# Nanobody substitutions against a cyclic nucleotide-binding domain-containing protein

The target was a cyclic nucleotide-binding domain-containing protein from Pseudomonadota.

Target sequence: MKRPTLIACAALLPLLAACDTRQPPLDASITTRSTTMEPTVTYLHLLKHTPFFTSLTTAQLRWVIGHSHEWEARAGTAVAQCDDGATDRQDQAMWILLDGGWQIEAAGHAYPSDHASAGKWFSAAVTERSCRVVTTEHSYVMKIERADFDAMLAQGFAFGPHVDAGRRYYNELFTAAAELAK

Starting nanobody, numbered sequentially: EVQLVESGGGLVQPGGSLRLSCAASGFPSSSVRIIGWVRRAPGKGEELVAYIFLSSGKTWYADSVKGRFTISADISKNTAYLQMNSLRVEDTAVYYCARVVVGSDDGGAEEYWGQGTLVTVSS

Predicted structure:
């Protein structure tokens, strides 16, 4: 059975039932759901007014909704972590701040950002240094798995200016953090 | 299962007021809850009127209603409200409550609409 927006694991044996597949299933077995396929008028509008997504078309925003996960986070929530030593293969997903604020904690210092600044996204791929990304206020965050984000870029999603600004910001941040650690 | 039931529509003269309610039931717990009001005027497409983040209380209003409409929620009653003041003929529409539900464990977003409640503004 396919889910329209979710990854599902096929479970032929009980011990192997833990993993989802990436296919976007359309499941018609539950008739109590929407009359049309994902009538996301409210959420599309919210994303279109989120700085990271203002340049996307409605069709592209629907793709984002189908290939992302979102959470509400209280202040002080650790969203992402970077391991020292350049081998953090656990998670290079894109984290995007939809609303609120967070900070990068590195080398004993905190570098705050918000959803309108260059630091409105994060990926552990930006550094080989130890760090944490921690919310500083009540926030709304999105995760896009690396493979899905790369597919969006390959399809021409206009994230380039935000990604470039953020890479410059993180290059400066982690250069400064490296100087303080000396 | 999940239900959204709008009420409070009716016939009102220009300059009048109405208060719409949206009662929710059957929704699972979620990490983020956003309630919106969407309207469809006769022969027109959908227009997002307002929404509220339940967790932060942050709101948004369309320019066409800003200053006249107020969205609010009573979390203990699972109910959202749209107070509509200074109503105009162009506010005539079917008003739908929309609920965006975001999962806390798995993530993802779904949007549900109620059946709608008719608001008619005419002399």
């Amino acid at each position: 059975m396919k889910r329209p927006t979710l990854i599902a694991c096929a479970a032929l044996l009980p011990l192997l039932a833990a993993c989802d597949t990436r296919q976007p299933p359309l499941d018609a077995s539950i008739t109590t759901r929407s009359t049309t396929m994902e009538p996301t008028v409210t959420y599309l509008h919210l994303l279109k007014h989120t700085p990271f997504f203002t340049s996307l078309t409605t069709a592209q925003l629907r793709w984002v909704i189908g290939h992302s996960h979102e959470w509400e986070a209280r202040a002080g929530t650790a969203v992402a972590q970077c391991d020292d030593g350049a081998t953090d293969r656990q998670d290079q997903a894109m984290w995007i701040l939809l609303d609120g604020g967070w900070q990068i904690e590195a080398a004993g210092h905190a570098y705050p950002s918000d959803h309108a600044s260059a630091g409105k996204w994060f990926s552990a791929a930006v550094t080989e240094r130890s760090c944490r990304v921690v919310t500083t206020e009540h926030s709304y965050v999105m995760k896009i798995e690396r493979a899905d984000f790369d597919a969006m870029l390959a399809q021409g999603f206009a994230f380039g200016p935000h990604v470039d600004a953020g890479r410059r910001y993180y290059n400066e941040l982690f250069t400064a953090a490296a100087e303080l650690a000396k | 299962e999940v239900q959204l039931v709008e009420s409070g529509g009716g016939l009102v003269q220009p300059g009048g007021s109405l208060r719409l309610s949206c009662a929710a039931s059957g929704f699972p717990s979620s990490s983020v809850r956003i309630i919106g009001w969407v309207r469809r005027a006769p022969g027109k497409g959908e227009e997002l009127v307002a929404y509220i983040f339940l967790s932060s209380g942050k709101t948004w209003y369309a320019d066409s209603v800003k200053g006249r409409f107020t969205i609010s929620a009573d979390i203990s009653k699972n109910t959202a409200y749209l107070q509509m003041n200074s109503l105009r003929v162009e506010d005539t529409a079917v008003y739908y409550c929309a609920r965006v539900v975001v999962g806390s464990d798995d993530g993802g977003a779904e949007e549900y609409w109620g059946q709608g409640t008719l608001v008619t503004v005419s002399s």

All structures and binding effects described here were predicted, and none was measured.

## Step 1: E111V

In the first template, the starting nanobody, CDR3 residue E111 lay against target T40, V41 and T42. It hydrogen-bonded to the backbone of V41, T42 and Y43 and to the T42 side chain. When the binder took on E111V, its predicted engagement was greatly impaired, and no reliable pose emerged. Glutamate probably capped the exposed amides at the start of this target helix, which valine cannot do.

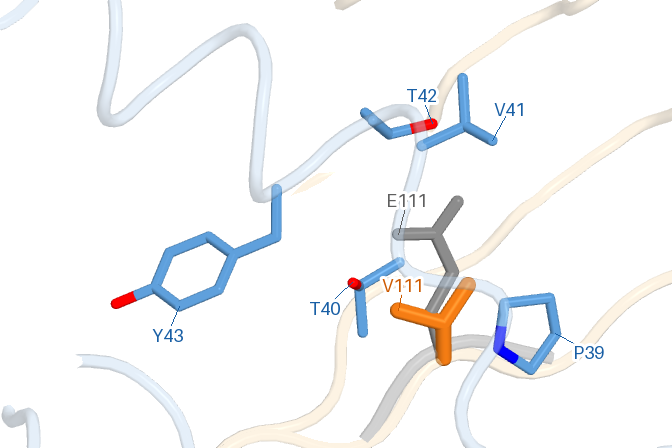
E111V beside target P39 to Y43, with the old side chain gray, the new one orange and the target residues blue. The close-ups each come from a single predicted structure, whose polar contacts are dashed; the text follows the consensus of the predictions, so the two can differ.

## Step 2: E111R

The same helix-contacting glutamate became arginine. Bearing E111R, the binder was predicted to bind far less strongly, and its placement was uncertain. Arginine is long and polar, but it donates hydrogen bonds where the target backbone apparently needed an acceptor.

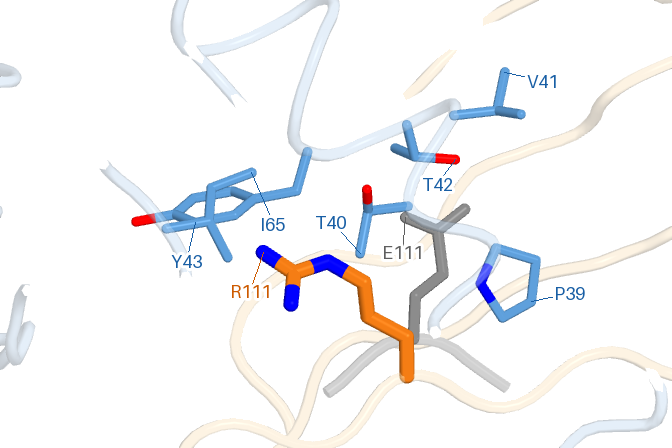
E111R overlaid on the template pose, with target P39 to Y43 and I65.

## Step 3: V32Y/G107S

V32 in CDR1 rested against target W71, E72 and Y140, while G107 in CDR3 grazed target H69, E70 and W71. The predicted effect was unfavorable, with no dependable pose. Either larger residue might have crowded these target strands.

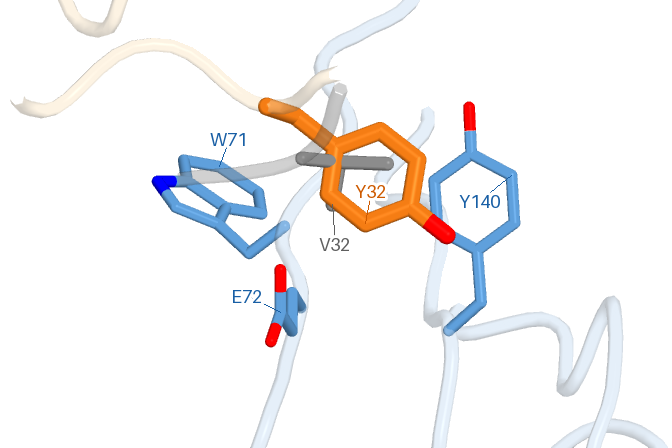
V32Y overlaid on the template pose, with target W71, E72 and Y140.

## Step 4: K58S/E111F

K58 in CDR2 formed a salt bridge with target D99, and binder E111 met the start of the helix. With K58S/E111F, modelled engagement was severely impaired and the pose unresolved. Losing the glutamate could have sufficed, so the cost of K58S remained unknown.

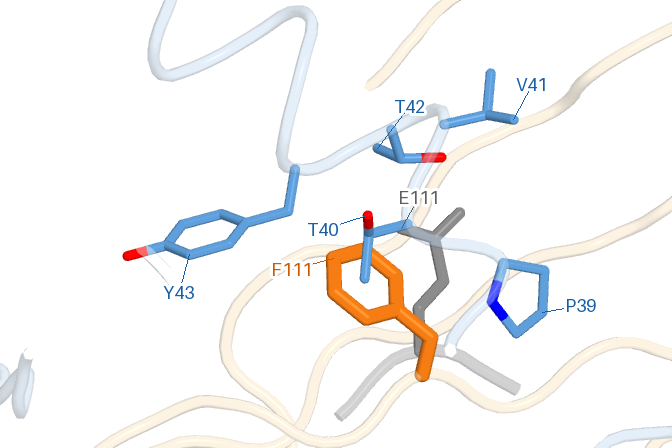
E111F overlaid on the template pose, with target P39 to Y43.

## Step 5: E110Q/E111S

Unlike its helix-bound neighbor E111, CDR3 residue E110 made no consistent target contact. Bearing E110Q/E111S, the binder was expected to bind much more weakly and could not be placed reliably. Serine can accept hydrogen bonds but was probably too short to replace glutamate. E110Q was not tested alone.

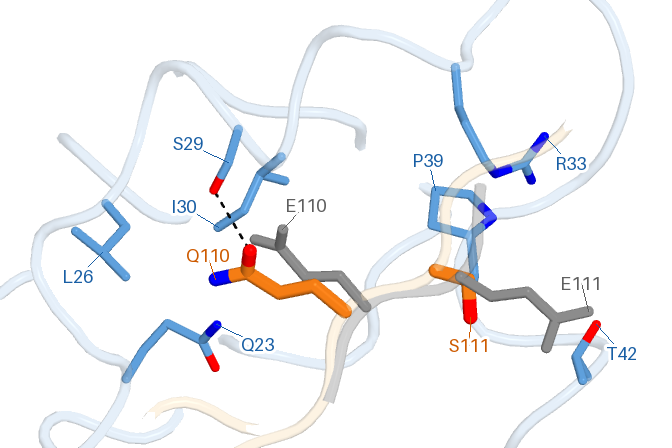
E110Q/E111S with target Q23, L26, S29, I30, R33, P39 and T42.

## Step 6: D106Q

D106 in CDR3 hydrogen-bonded to target H69 through its own backbone. D106Q had essentially no predicted effect. In a shifted pose, glutamine only brushed H69, binder G108 gained a backbone bond with target S68, and binder E111 lost its bond to target Y43. The gains and losses may have balanced, and the template was kept.

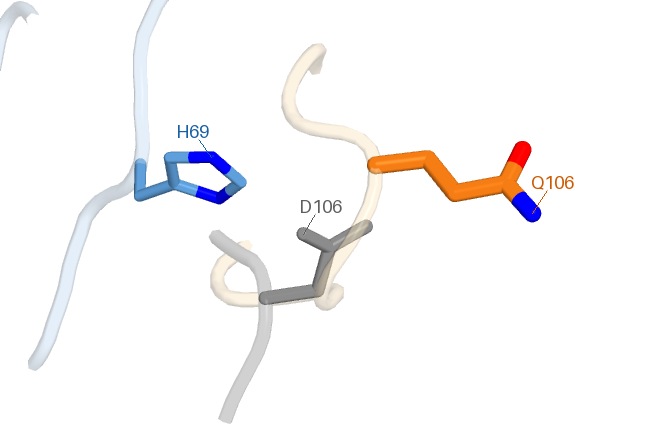
D106Q beside target H69.

## Step 7: V100K/G108Y

In CDR3, V100 sat against target T42 and Y43, and G108 skimmed target S68, H69 and E70. Once the binder took on V100K/G108Y, predicted engagement fell sharply, leaving no trustworthy pose. A partly buried charge or a bulky ring in place of glycine could each have been responsible.

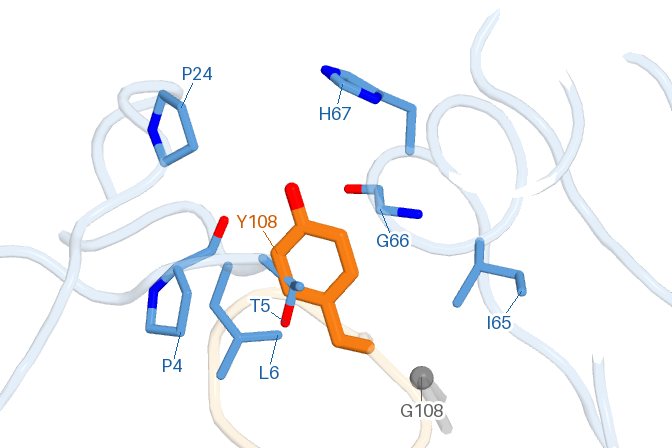
G108Y overlaid on the template pose, with target residues including I65, G66 and H67.

## Step 8: V100S/G107L

This pair replaced binder V100, against the target helix, and binder G107, lightly touching target H69 to W71. Bearing both substitutions, the binder was predicted to bind far less strongly. No convincing pose emerged, so lost nonpolar packing and reduced loop flexibility remained only possible causes.

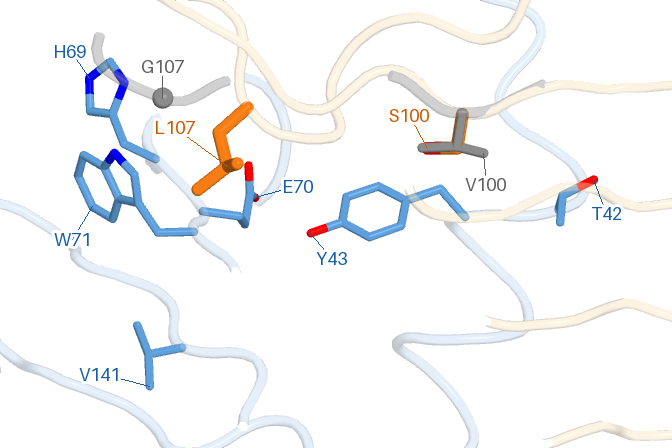
V100S/G107L overlaid on the template pose, with target T42, Y43, H69 to W71 and V141.

## Step 9: F53L

F53 in CDR2 leaned on target L46 and Y140. The prediction for F53L was strongly favorable, and this variant became the template. Leucine itself only grazed L46, but the pose shifted, bringing binder I34 against target L46, binder E46 against target V41 and binder S55 against target Y140. Removing the ring probably let the surrounding surface settle closer.

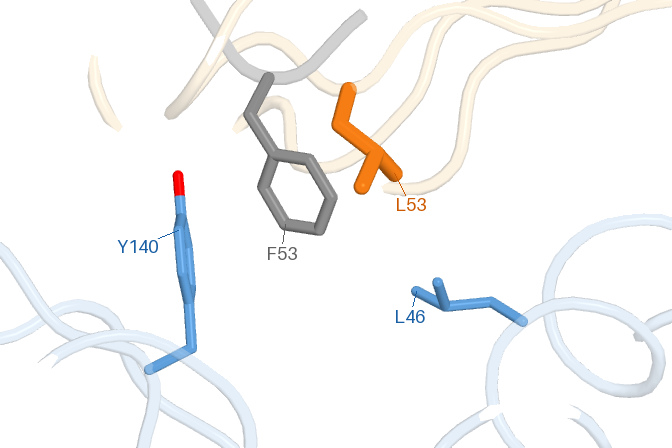
F53L beside target L46 and Y140.

## Step 10: E111M

In the new template, binder E111 retained its hydrogen bonds to target V41, T42 and Y43. With E111M, expected engagement was greatly impaired and the pose uncertain. Methionine has similar reach but no carboxylate, suggesting that length alone was insufficient.

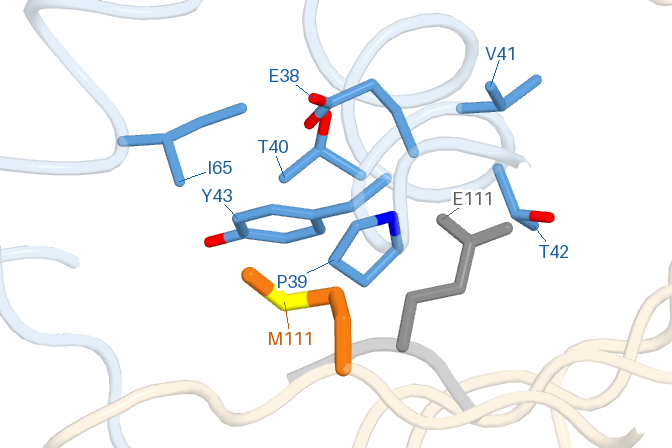
E111M with target E38 to Y43 and I65.

## Step 11: V102I

V102 in CDR3 contacted target E70 and Y140. Bearing V102I, the binder was predicted to bind less strongly. Isoleucine kept only the E70 contact, binder G103 lost its backbone bond with E70, and binder R33 left target L46. The extra methyl group apparently displaced a closely fitted loop.

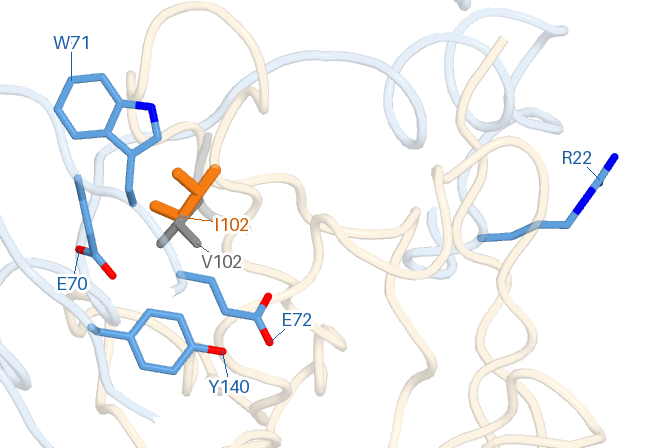
V102I with target R22, E70, W71, E72 and Y140.

## Step 12: R33L

R33 in CDR1 touched target L46, E70 and Y140, forming a salt bridge with E70. R33L was favorable in the prediction and joined F53L in the template. Leucine nestled among target Y43, L46 and Y140. As the pose moved, the backbones of binder V32 and S55 bonded to target Y140 and D99, respectively. Binder L53 also reached D99, while binder E46 left target V41. This largely nonpolar patch seemingly suited leucine well enough to outweigh the lost salt bridge.

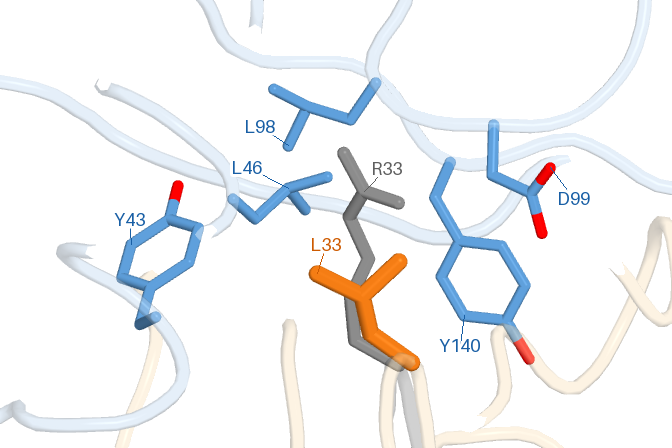
R33L with target Y43, L46, L98, D99 and Y140.

## Step 13: D106E

Binder D106 now made only glancing contact with target H69 and W71. When the binder took on D106E, predicted engagement was preserved, and the template stayed unchanged. Glutamate brushed the same residues and target R3, while binder V38 met target V41. This peripheral position probably had room for a longer side chain.

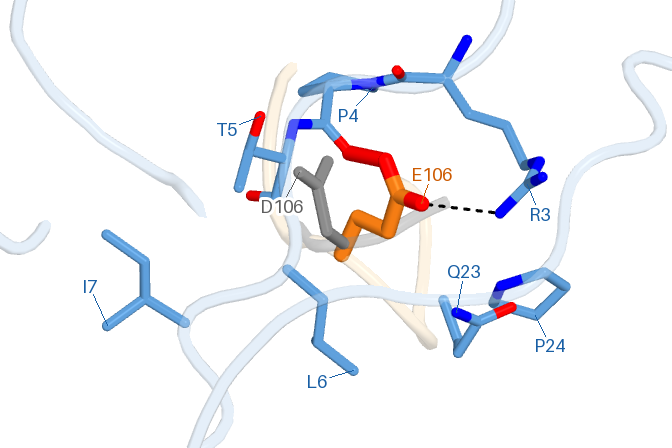
D106E with target R3 to I7, Q23 and P24.

## Step 14: V100D

Binder V100 still rested against target T42 and Y43. Bearing V100D, the binder was computed to bind far more weakly. The pose shifted, and aspartate scarcely reached either residue. A need for nonpolar packing here would explain this result and fit the earlier pairs containing lysine or serine.

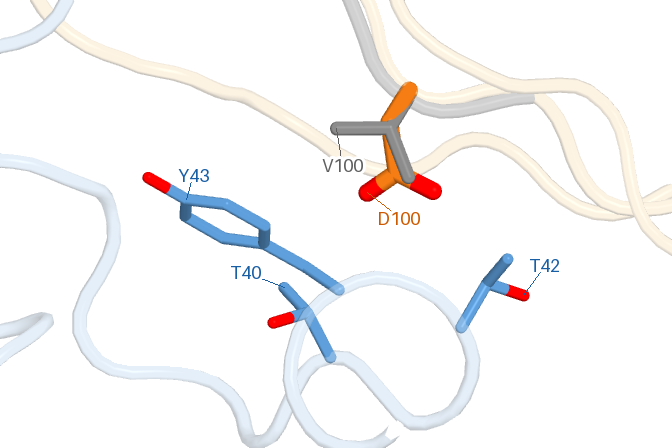
V100D beside target T40, T42 and Y43.

## Step 15: D106N/A109T

In CDR3, D106 skirted target H69 and W71, while A109 lay against target Y43 and E70, its backbone bonded to E70. The predicted effect was strongly unfavorable. Binder T109 kept the packing but lost that bond, and binder S55 lost its bond to target D99. New hydrogen bonds from binder N106, K58 and W60 to target H69, H115 and H49, respectively, did not compensate. Since position 106 had tolerated other residues, crowding by threonine was plausible but unproven.

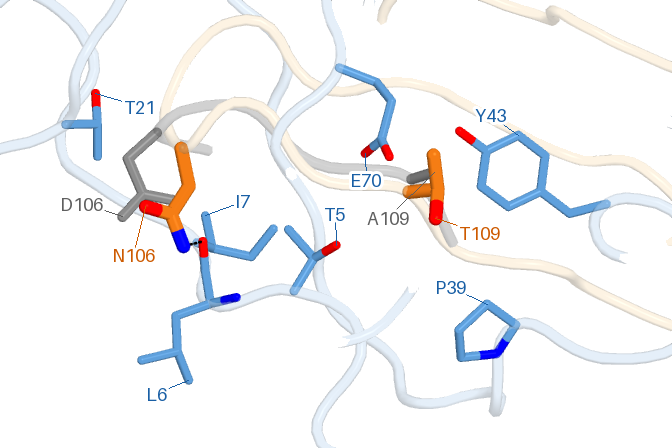
D106N/A109T with target residues including P39, Y43 and E70.

## Step 16: L54S/S104G

L54 in CDR2 lightly touched target D99, and S104 in CDR3 had no lasting contact. With L54S/S104G, predicted engagement was enhanced, and both entered the template. In the adjusted pose, S54 hydrogen-bonded to target Y140 and G104 grazed target W71. The new bond, greater loop freedom or both may have helped.

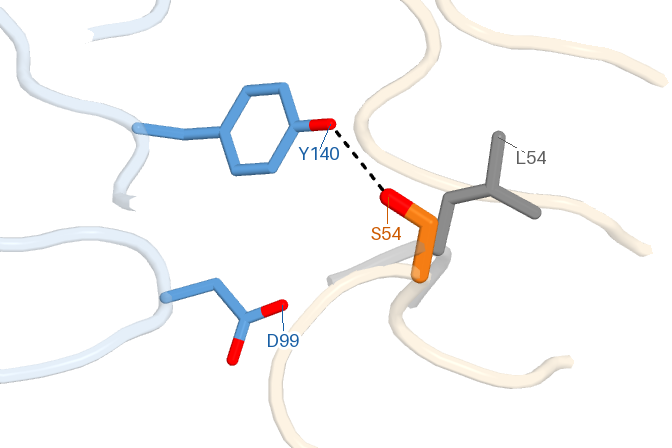
L54S beside target D99 and Y140.

## Step 17: E111I

Binder E111 remained bonded to the start of the target helix. Bearing E111I, the binder was expected to bind less strongly. Isoleucine lay against target P39 instead, binder V100 lost target T42, and binder E46 reached target M37 and E38. Without its helix cap, the binder apparently slid into a poorer arrangement.

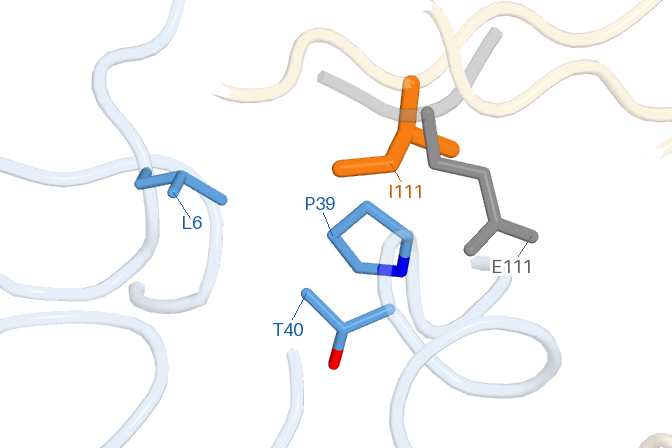
E111I with target L6, P39 and T40.

## Step 18: Y51F

Y51 in CDR2 contacted target T42 and H45. Y51F had no appreciable predicted effect and was not carried forward. Phenylalanine kept those contacts and added target L46, while the backbone of binder G104 bonded to target W71. The ring probably mattered more than its hydroxyl.

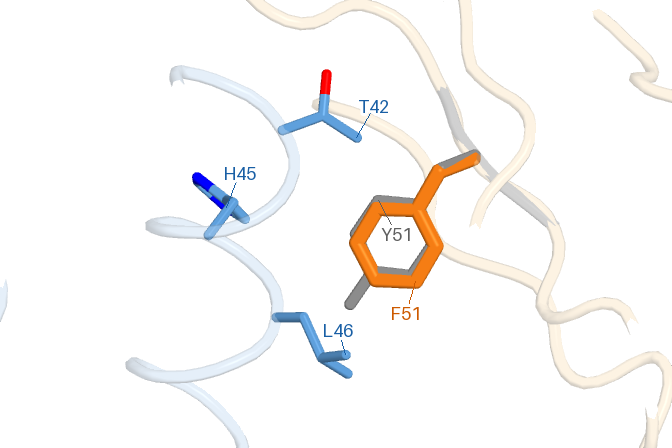
Y51F beside target T42, H45 and L46.

## The final template

The best design carried R33L/F53L/L54S/S104G. It was predicted to bind far better than the starting nanobody, with a confidently modelled interface.

Final sequence: EVQLVESGGGLVQPGGSLRLSCAASGFPSSSVLIIGWVRRAPGKGEELVAYILSSSGKTWYADSVKGRFTISADISKNTAYLQMNSLRVEDTAVYYCARVVVGGDDGGAEEYWGQGTLVTVSS

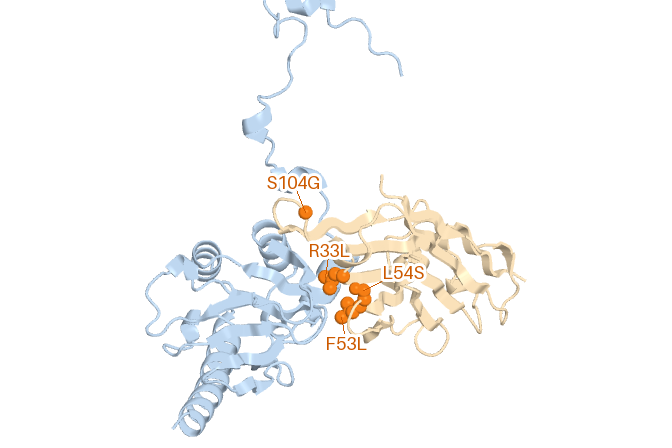
The final complex, with the target pale blue, the binder pale orange and the substituted side chains as orange spheres.

## What this target wanted from a binder

The predictions most consistently favored glutamate at binder position 111, accepting hydrogen bonds from target V41, T42 and Y43. Every variant lacking it fared worse. Elsewhere in CDR3, they favored compact nonpolar residues: V100 against target T42 and Y43, V102 against target E70 to E72 and Y140, and probably A109 against target Y43 and E70.

Around target L46, they favored leucine at binder positions 33 and 53, supported by binder I34. Small polar residues suited the adjoining surface, where binder S54, S55 and S56 formed a hydrogen-bond network with target D99, H138 and Y140, although S54 was tested only together with G104. Binder position 51 accepted tyrosine or phenylalanine, and position 106 tolerated glutamine or glutamate.

The predictions argued against removing the binder's carboxylate at 111, placing charge at 100, enlarging 102, or keeping arginine at 33 or phenylalanine at 53. Added bulk at 32, 107, 108 and 109 also looked risky, though that evidence came only from paired substitutions.